Interviewer: The starting design is a 63-residue minibinder against a thioredoxin domain-containing protein from Agaricomycetes.

The target sequence is: MLGPVCVGSDLPIKVPVKEEAPDQEFKFETLTGKNVIIGVPGAFTGTCTRQIPGYVELYEKFKEKGVKDIYVVAVNDVFVMKAWKDSFGPNAAPLRFIADDKGAFTGALGLLFDASARLGSPRSKRHVLITQDTTVEQVIVEQVASELTVTAADKVLAFV

The binder starts as: DEERRRRYLREMRDILREFVEPDRVEEIIRNLRRFSVDELRQLLAQYRYAREQRRRRQRRASQ

Predicted structure:
């Protein structure tokens, strides 16, 4: 058993997640190009909600750097993720909000942590992956999941 | 702390050279100069881990 994901790892491309509706499964197996995958401890939490507007604001800068898509992934159900996306307004439409409702995608990355005391279950560490196709080329992880430092949009832009 | 920052950036550059093209390495390092020492320390930990995993894979492949 290898530890957490690192540069050169492949994404867990066969693990299903959900987008928009509970009957809409998605797998990263067809991912192409340069992509940004943002993992967060939970929708609607303070730090997570402060983090996402930066990616909305800098979206065109990411596109100029060749980023195809930006994904926001959390261990939440798809109804929560849909509502959270909508709460940012129409400017967030280009970002793809993904429910890792079973935690299996995040677990396969080795990036779950025990958030039981504050959030009631294991959740995702705050992280950003930069991929080329399905291969991970950069791994950026907050040392403290409730902090927003190296995973802020302007900081992540340094790596794309 | 300036000495520590220089050491962190130097080590990060050395590690990045194992994974990315040279002109890409220099672009990333240039951008990292505006990061705090604490932020660089966090990033360096991830880079050290990646290098360790690559070296383990190389040892297994040679056996």
């Amino acid at each position: 058993m290898l530890g957490p994901v690192c540069v050169g790892s492949d994404l867990p491309i066969k693990v299903p997640v959900k987008e928009e509706a509970p009957d809409q499964e998605f797998k990263f197996e067809t991912l192409t190009g340069k992509n940004v995958i943002i993992g967060v401890p939970g929708a609607f939490t303070g730090t997570c909600t402060r983090q996402i507007p930066g990616y909305v604001e800098l979206y065109e800068k990411f596109k100029e750097k060749g980023v195809k898509d930006i994904y926001v992934v959390a261990v939440n159900d798809v109804f929560v993720m849909k509502a959270w996306k909508d709460s940012f307004g129409p400017n967030a439409a280009p970002l793809r909000f993904i429910a890792d409702d079973k935690g299996a995608f995040t677990g396969a990355l080795g990036l779950l942590f025990d958030a039981s005391a504050r959030l009631g279950s294991p959740r995702s560490k705050r992280h950003v992956l930069i991929t080329q196709d399905t291969t991970v080329e950069q791994v950026i992880v907050e040392q403290v999941a409730s902090e927003l430092t190296v995973t802020a949009a302007d900081k992540v832009l340094a790596f794309v | 702390d300036e000495e520590r920052r220089r050491r962190y950036l130097r080590e990060m550059r050395d590690i990045l050279r194992e994974f990315v093209e040279p002109d890409r390495v220099e672009e990333i390092i240039r951008n990292l100069r505006r990061f705090s020492v604490d932020e660089l320390r966090q990033l360096l930990a991830q880079y050290r881990y990646a290098r360790e995993q690559r070296r383990r894979r190389q040892r297994r492949a040679s056996q």

How does it sit?

Designer: The structures and shifts in binding described here are all computed, and none is measured. The binder has three helices. Its Ile28, Leu32, Phe35 and Leu43 gather around the target's Phe159, while its Glu27 and Glu39 form salt bridges with the target's Lys65 and Lys155, respectively. Its third helix runs past the target's Gln143 and Val141 to a target loop carrying Pro4, Cys6 and Val7.

Interviewer: What happens to the binder with leucine in place of Phe19, proline in place of Glu21 and lysine in place of Arg24?

Designer: Together they are predicted to weaken binding greatly. Phe19, in the first helix, rests on the target's Val7; Glu21, in a loop, has no lasting partner; and Arg24, in the second helix, hydrogen-bonds to the target backbone at Phe159 and Val160. The mutant cannot be placed reliably, and it does not reveal which change is responsible.

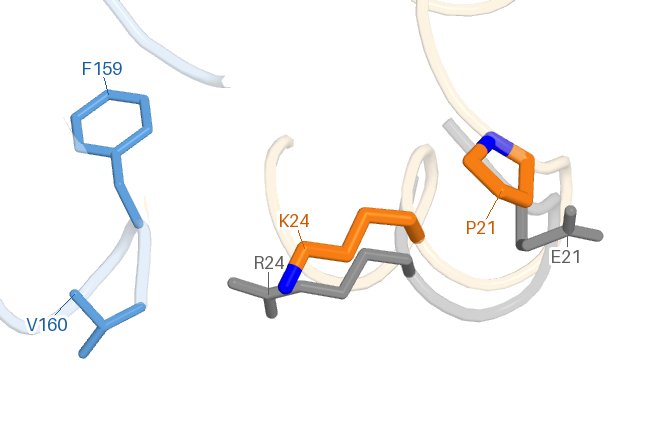
Lysine in place of Arg24 and proline in place of Glu21, with old side chains gray, new ones orange and the target's Phe159 and Val160 blue. These views use one predicted model apiece and draw its polar contacts as dashes; some don't hold up in repeat predictions, and the text doesn't count them.

Interviewer: And leucine in place of Phe19 alone?

Designer: That is also predicted to be very damaging, with no dependable bound arrangement. Leucine is hydrophobic but smaller, and in this setting it may not replace the ring's contact with the target's Val7. The starting sequence remains the working design.

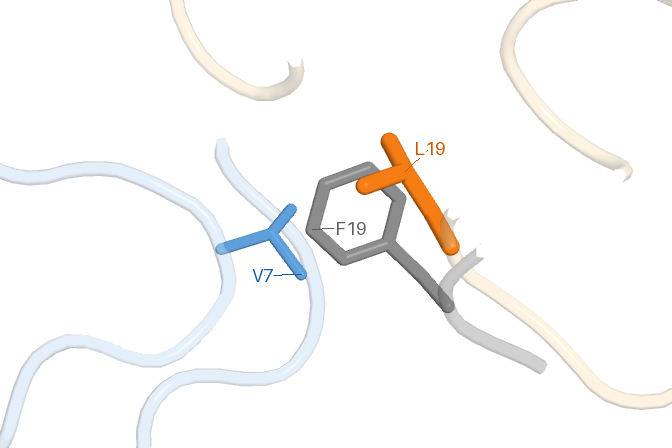
Leucine in place of Phe19, with the target's Val7.

Interviewer: What about glutamate in place of Asp14, in the first helix?

Designer: The change is predicted to be tolerated, with binding about the same. Neither side chain keeps in touch with the target, and both are negatively charged, so the interface probably sees little difference. Asp14 stays.

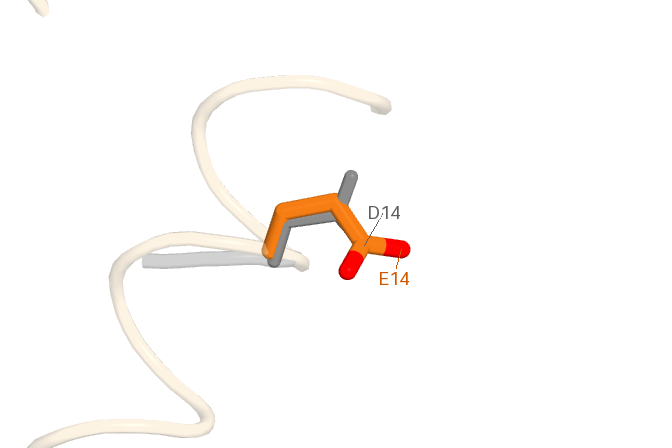
Glutamate in place of Asp14, with no target residue near enough to show.

Interviewer: How does serine in place of Glu39, in the third helix, fare?

Designer: It is predicted to weaken binding severely. Glutamate lies against the target's Val150 and pairs its charge with the target's Lys155. Serine is short and neutral, so it probably does neither job, and the mutant's position on the target becomes uncertain.

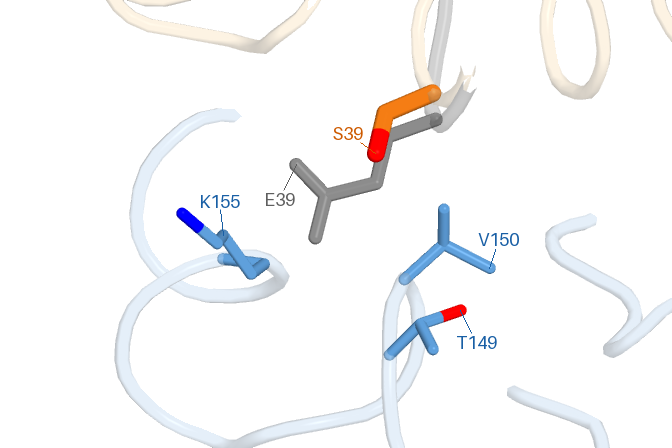
Serine in place of Glu39, with the target's Thr149, Val150 and Lys155.

Interviewer: In the second helix, what does alanine in place of Val25 do?

Designer: It is predicted to strengthen binding, and this mutant becomes the working design. Neither residue has a lasting contact with the target, so contacts don't explain the gain. Alanine favors helices more than valine does, and may help this one settle.

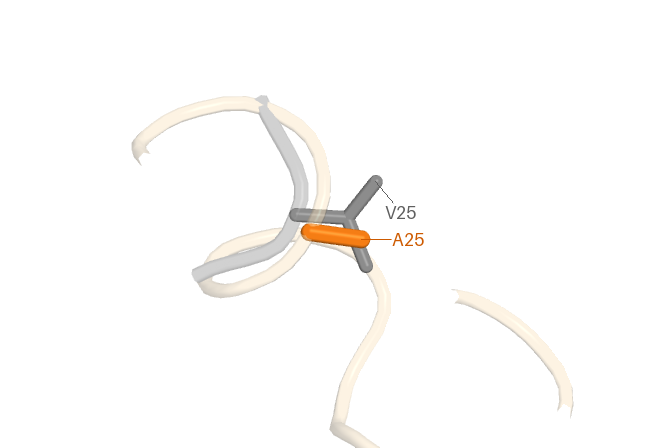
Alanine in place of Val25, with no target residue close enough to draw.

Interviewer: With Ala25 present, what comes of leucine in place of Phe19?

Designer: Now it is predicted to be advantageous, and it joins the working design. Leucine lies against the target's Val7, as phenylalanine does. Only position 25 separates this mutant from the earlier one with leucine alone, so the predicted effect depends on the surrounding sequence. Perhaps alanine lets the helices sit in a way that suits leucine.

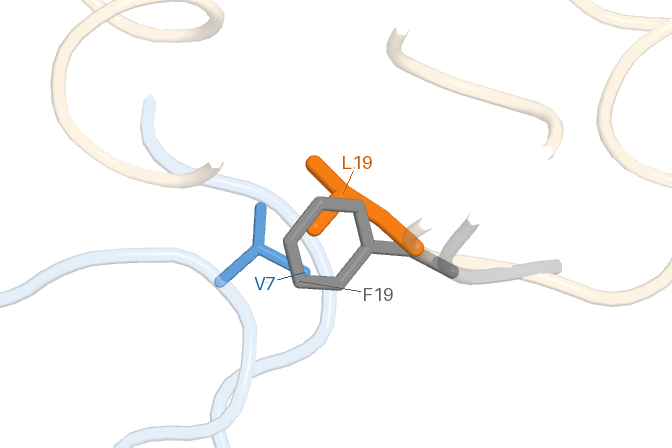
Leucine in place of Phe19, beside the target's Val7.

Interviewer: What about glutamate in place of Tyr47, in the third helix?

Designer: That is predicted to be highly damaging. In the working design, Tyr47 hydrogen-bonds to Gln138 on a target strand, whereas the mutant has no trustworthy placement. Trading a large ring for a negative charge may be costly so close to the target's hydrophobic Phe159.

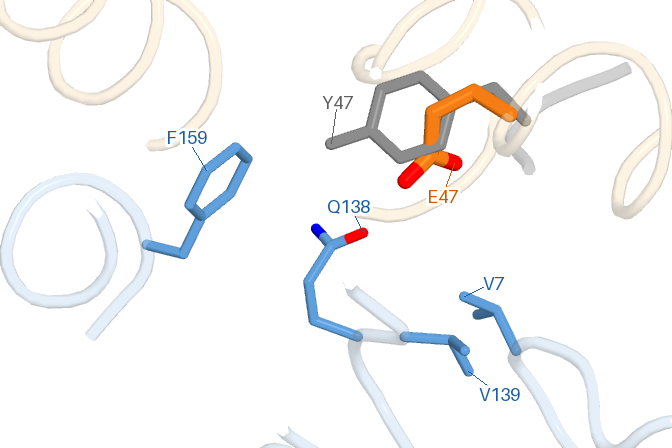
Glutamate in place of Tyr47, with the target's Val7, Gln138, Val139 and Phe159.

Interviewer: And phenylalanine in place of Tyr49, on the same helix?

Designer: Binding is predicted to weaken sharply. The ring still lies on the target's Pro4 and Cys6, but without the hydroxyl it cannot hydrogen-bond to the backbone of Pro4. The bond from the binder's Tyr47 to the target's Gln138 disappears too, suggesting that the hydroxyl helps align this stretch of helix.

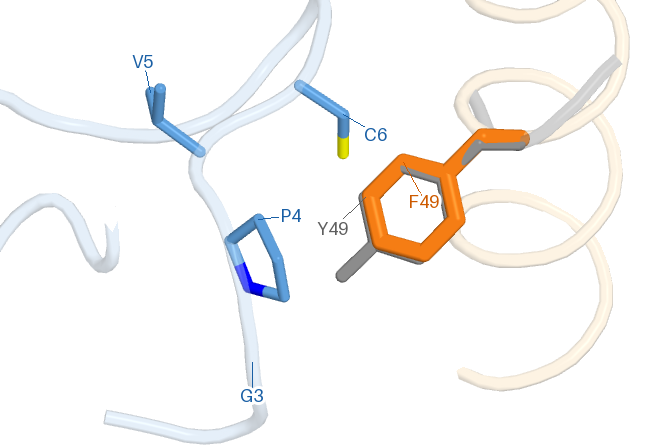
Phenylalanine in place of Tyr49, with the target's Gly3, Pro4, Val5 and Cys6.

Interviewer: What follows from alanine in place of Glu39?

Designer: Like serine, it is predicted to weaken binding greatly, leaving no convincing bound structure. Alanine suits a helix, so poor helix formation is an unlikely common cause. Both replacements lack glutamate's reach toward the target's Val150 and its charge for the target's Lys155, and either loss could matter.

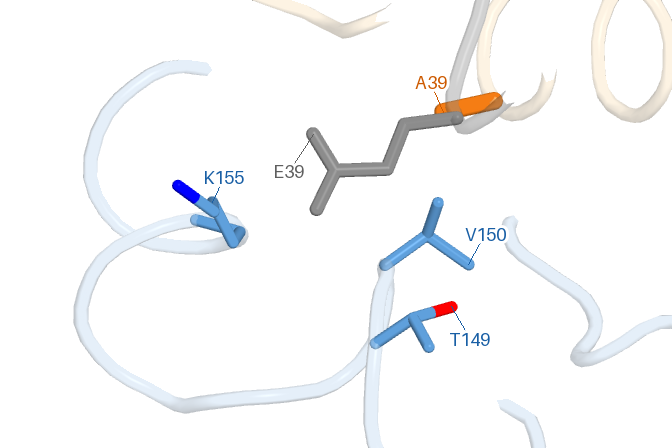
Alanine in place of Glu39, with the target's Thr149, Val150 and Lys155.

Interviewer: Suppose a mutant has isoleucine in place of Leu19, glutamate in place of Arg41 and glutamine in place of Tyr47?

Designer: The combination is predicted to be very damaging. It alters the residue resting on the target's Val7, along with the third-helix side chains that hydrogen-bond to the target's Gln143 and Gln138. The modelled complex is too uncertain to show new contacts, and no single change can be blamed.

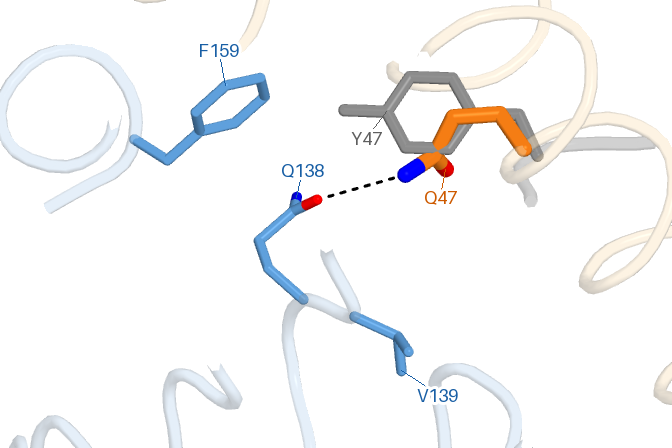
Glutamine in place of Tyr47, with the target's Gln138, Val139 and Phe159.

Interviewer: How about aspartate in place of Glu27, glutamate in place of Arg41 and arginine in place of Tyr47?

Designer: This set is predicted to weaken binding. Glu27, in the second helix, only grazes the target's Lys65 and Val160 in the working design, and the shorter aspartate holds no contact. Position 41 loses its hydrogen bond to the target's Gln143, and the binder's Asn31 loses its bond to the target backbone at Ala158. Arg47 keeps the bond to the target's Gln138, adds one to the backbone of Val139 and leans on Phe159. The losses may outweigh those additions, but the effects cannot be separated.

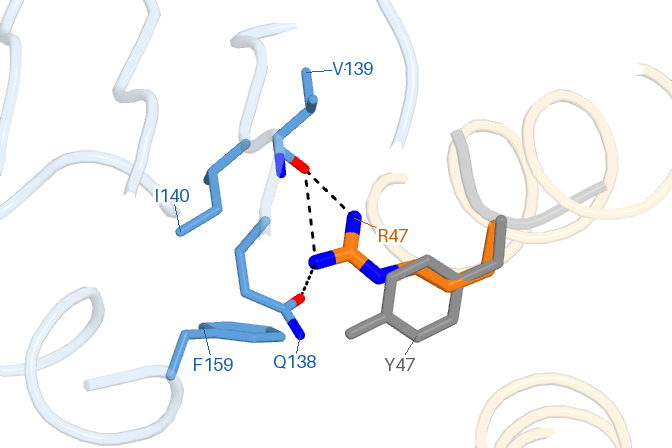
Arginine in place of Tyr47, with the target's Gln138, Val139, Ile140 and Phe159.

Interviewer: What does tryptophan in place of Leu43, in the third helix, do?

Designer: It is predicted to be severely damaging. Leucine nestles among the target's Ile140, Val150 and Phe159, while the mutant finds no reliable seat. Tryptophan is probably too bulky for that hydrophobic space.

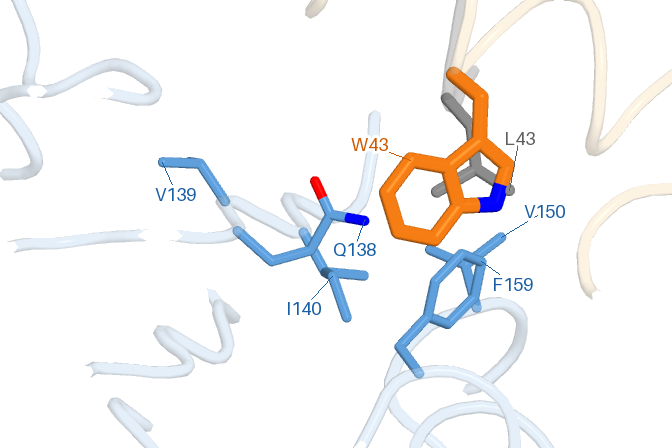
Tryptophan in place of Leu43, with target residues including Ile140, Val150 and Phe159.

Interviewer: And methionine in place of Leu19?

Designer: That is predicted to weaken binding, so leucine stays. Both touch the target's Val7, and the contacts offer no explanation. Methionine's more flexible chain may cost more to hold still.

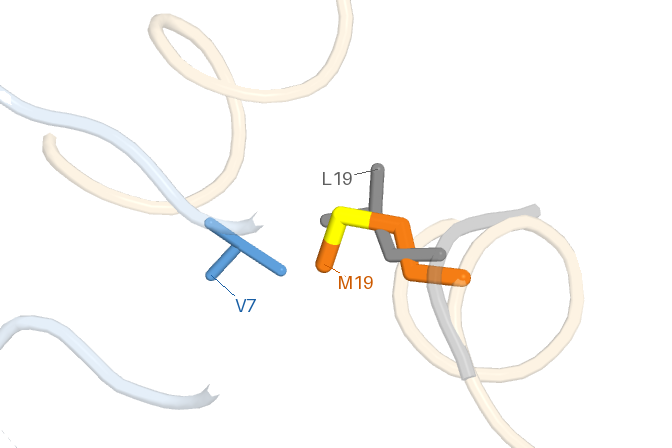
Methionine in place of Leu19, beside the target's Val7.

Interviewer: In the loop before the third helix, what about leucine in place of Phe35?

Designer: Binding is predicted to weaken a great deal. Phenylalanine spans the target's Lys155, Ala158 and Phe159; leucine reaches only Phe159, and the binder shifts. Its Ile28 leaves the target's Phe159, and its Arg24 and Asn31 lose hydrogen bonds to the target backbone at Phe159 and Ala158. Arg24 picks up the target's Gln132 and Glu137 instead. The broad ring seems to anchor the binder against this target helix.

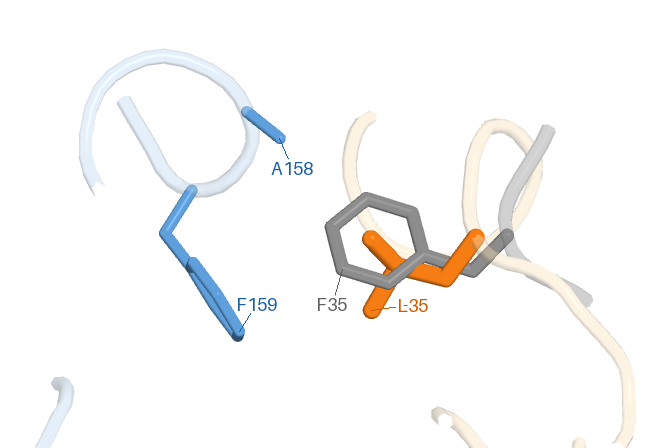
Leucine in place of Phe35, with the old binder overlaid on the new pose beside the target's Ala158 and Phe159.

Interviewer: What happens with lysine in place of Arg24, isoleucine in place of Leu43 and isoleucine in place of Ala45?

Designer: They are predicted to strengthen binding, and all three enter the working design. Lys24 keeps the hydrogen bonds to the target backbone at Phe159 and Val160, though it sits near the like charge of the target's Lys34. Ile43 holds the target's Val150 and Phe159 but gives up Ile140. Ile45, in the third helix, reaches the target's Gln143, where alanine has no lasting contact.

Elsewhere, the binder's Glu27 regains its salt bridge with the target's Lys65, and its Gln42 settles against the target's Val150. These added contacts plausibly help, but the credit belongs to the set.

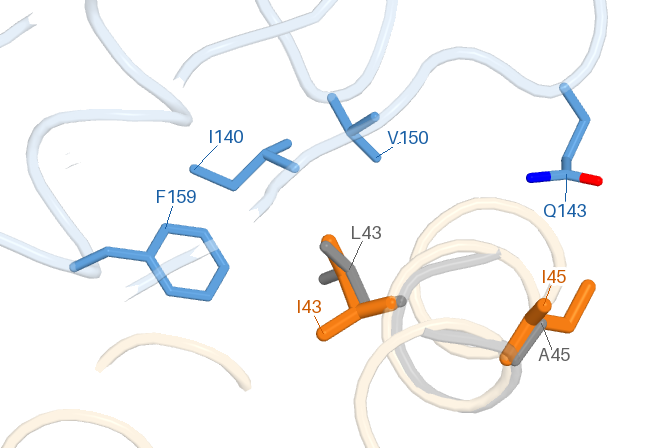
Isoleucine in place of both Leu43 and Ala45, with the target's Ile140, Gln143, Val150 and Phe159.

Interviewer: How does leucine in place of Val20, in the loop after the first helix, fare?

Designer: It is predicted to be neutral, and valine stays. Valine just brushes the target's Gln138; leucine also skims the target's Val7 and Glu137, but the binder's Leu19 loses its hold on Val7. The gain and loss may cancel.

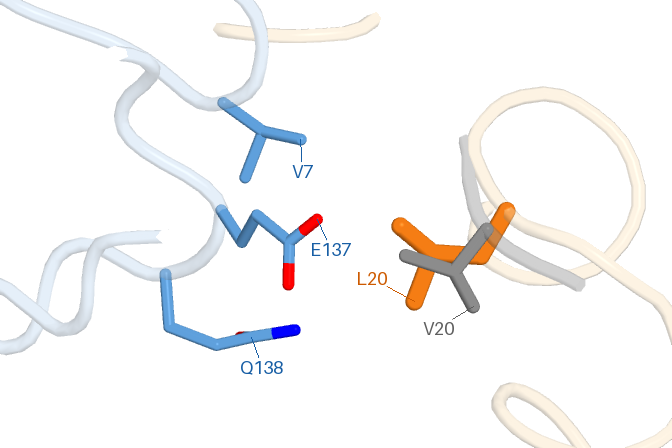
Leucine in place of Val20, with the target's Val7, Glu137 and Gln138.

Interviewer: And alanine in place of Arg57, far along the third helix?

Designer: The change is predicted to be tolerated, without a clear gain, so it is not kept. Arginine makes only glancing contact with the target's Cys6, Val7 and Gly8, and alanine has no steady partner. That fringe of the interface appears to contribute little.

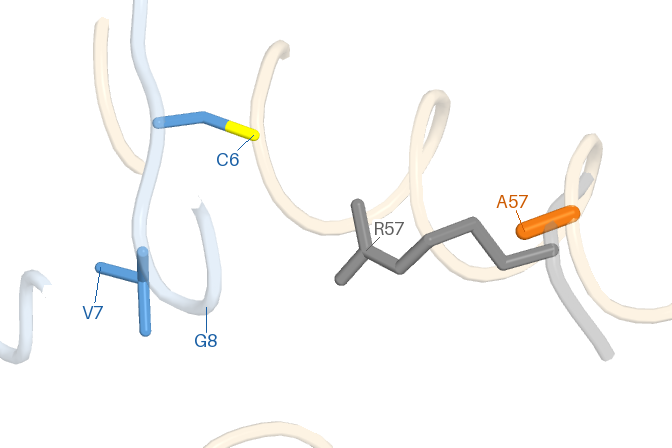
Alanine in place of Arg57, with the target's Cys6, Val7 and Gly8.

Interviewer: Which design comes out best overall?

Designer: The one with leucine in place of Phe19, lysine in place of Arg24, alanine in place of Val25, and isoleucine in place of both Leu43 and Ala45. It is predicted to bind far better than the starting design, and its interface is modelled with confidence.

Its sequence is: DEERRRRYLREMRDILRELVEPDKAEEIIRNLRRFSVDELRQILIQYRYAREQRRRRQRRASQ

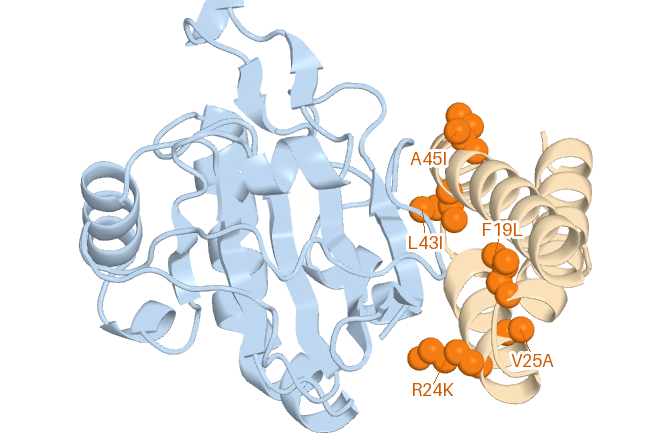
The whole final complex, with the target pale blue, the binder pale orange and side chains that differ from the start as orange spheres.

Interviewer: So what does this target want from a binder?

Designer: The predictions favor hydrophobic cover around the target's Phe159 and Val150, supplied by the binder's Ile28 and Leu32, an aromatic ring at 35, and leucine or isoleucine at 43. Around that patch, they favor glutamate at 39 for the target's Lys155, tyrosine at 47 for its Gln138 and tyrosine at 49 for the backbone of its Pro4. Leucine at 19 suits the target's Val7, provided alanine occupies 25, and the binder's Lys24, Ile43 and Ile45 are favored as a group.

Binder positions 14, 20 and 57 accept the replacements tried. The predictions argue against a short neutral residue at 39, tryptophan at 43, glutamate at 47, methionine at 19, leucine at 35 and losing the hydroxyl at 49.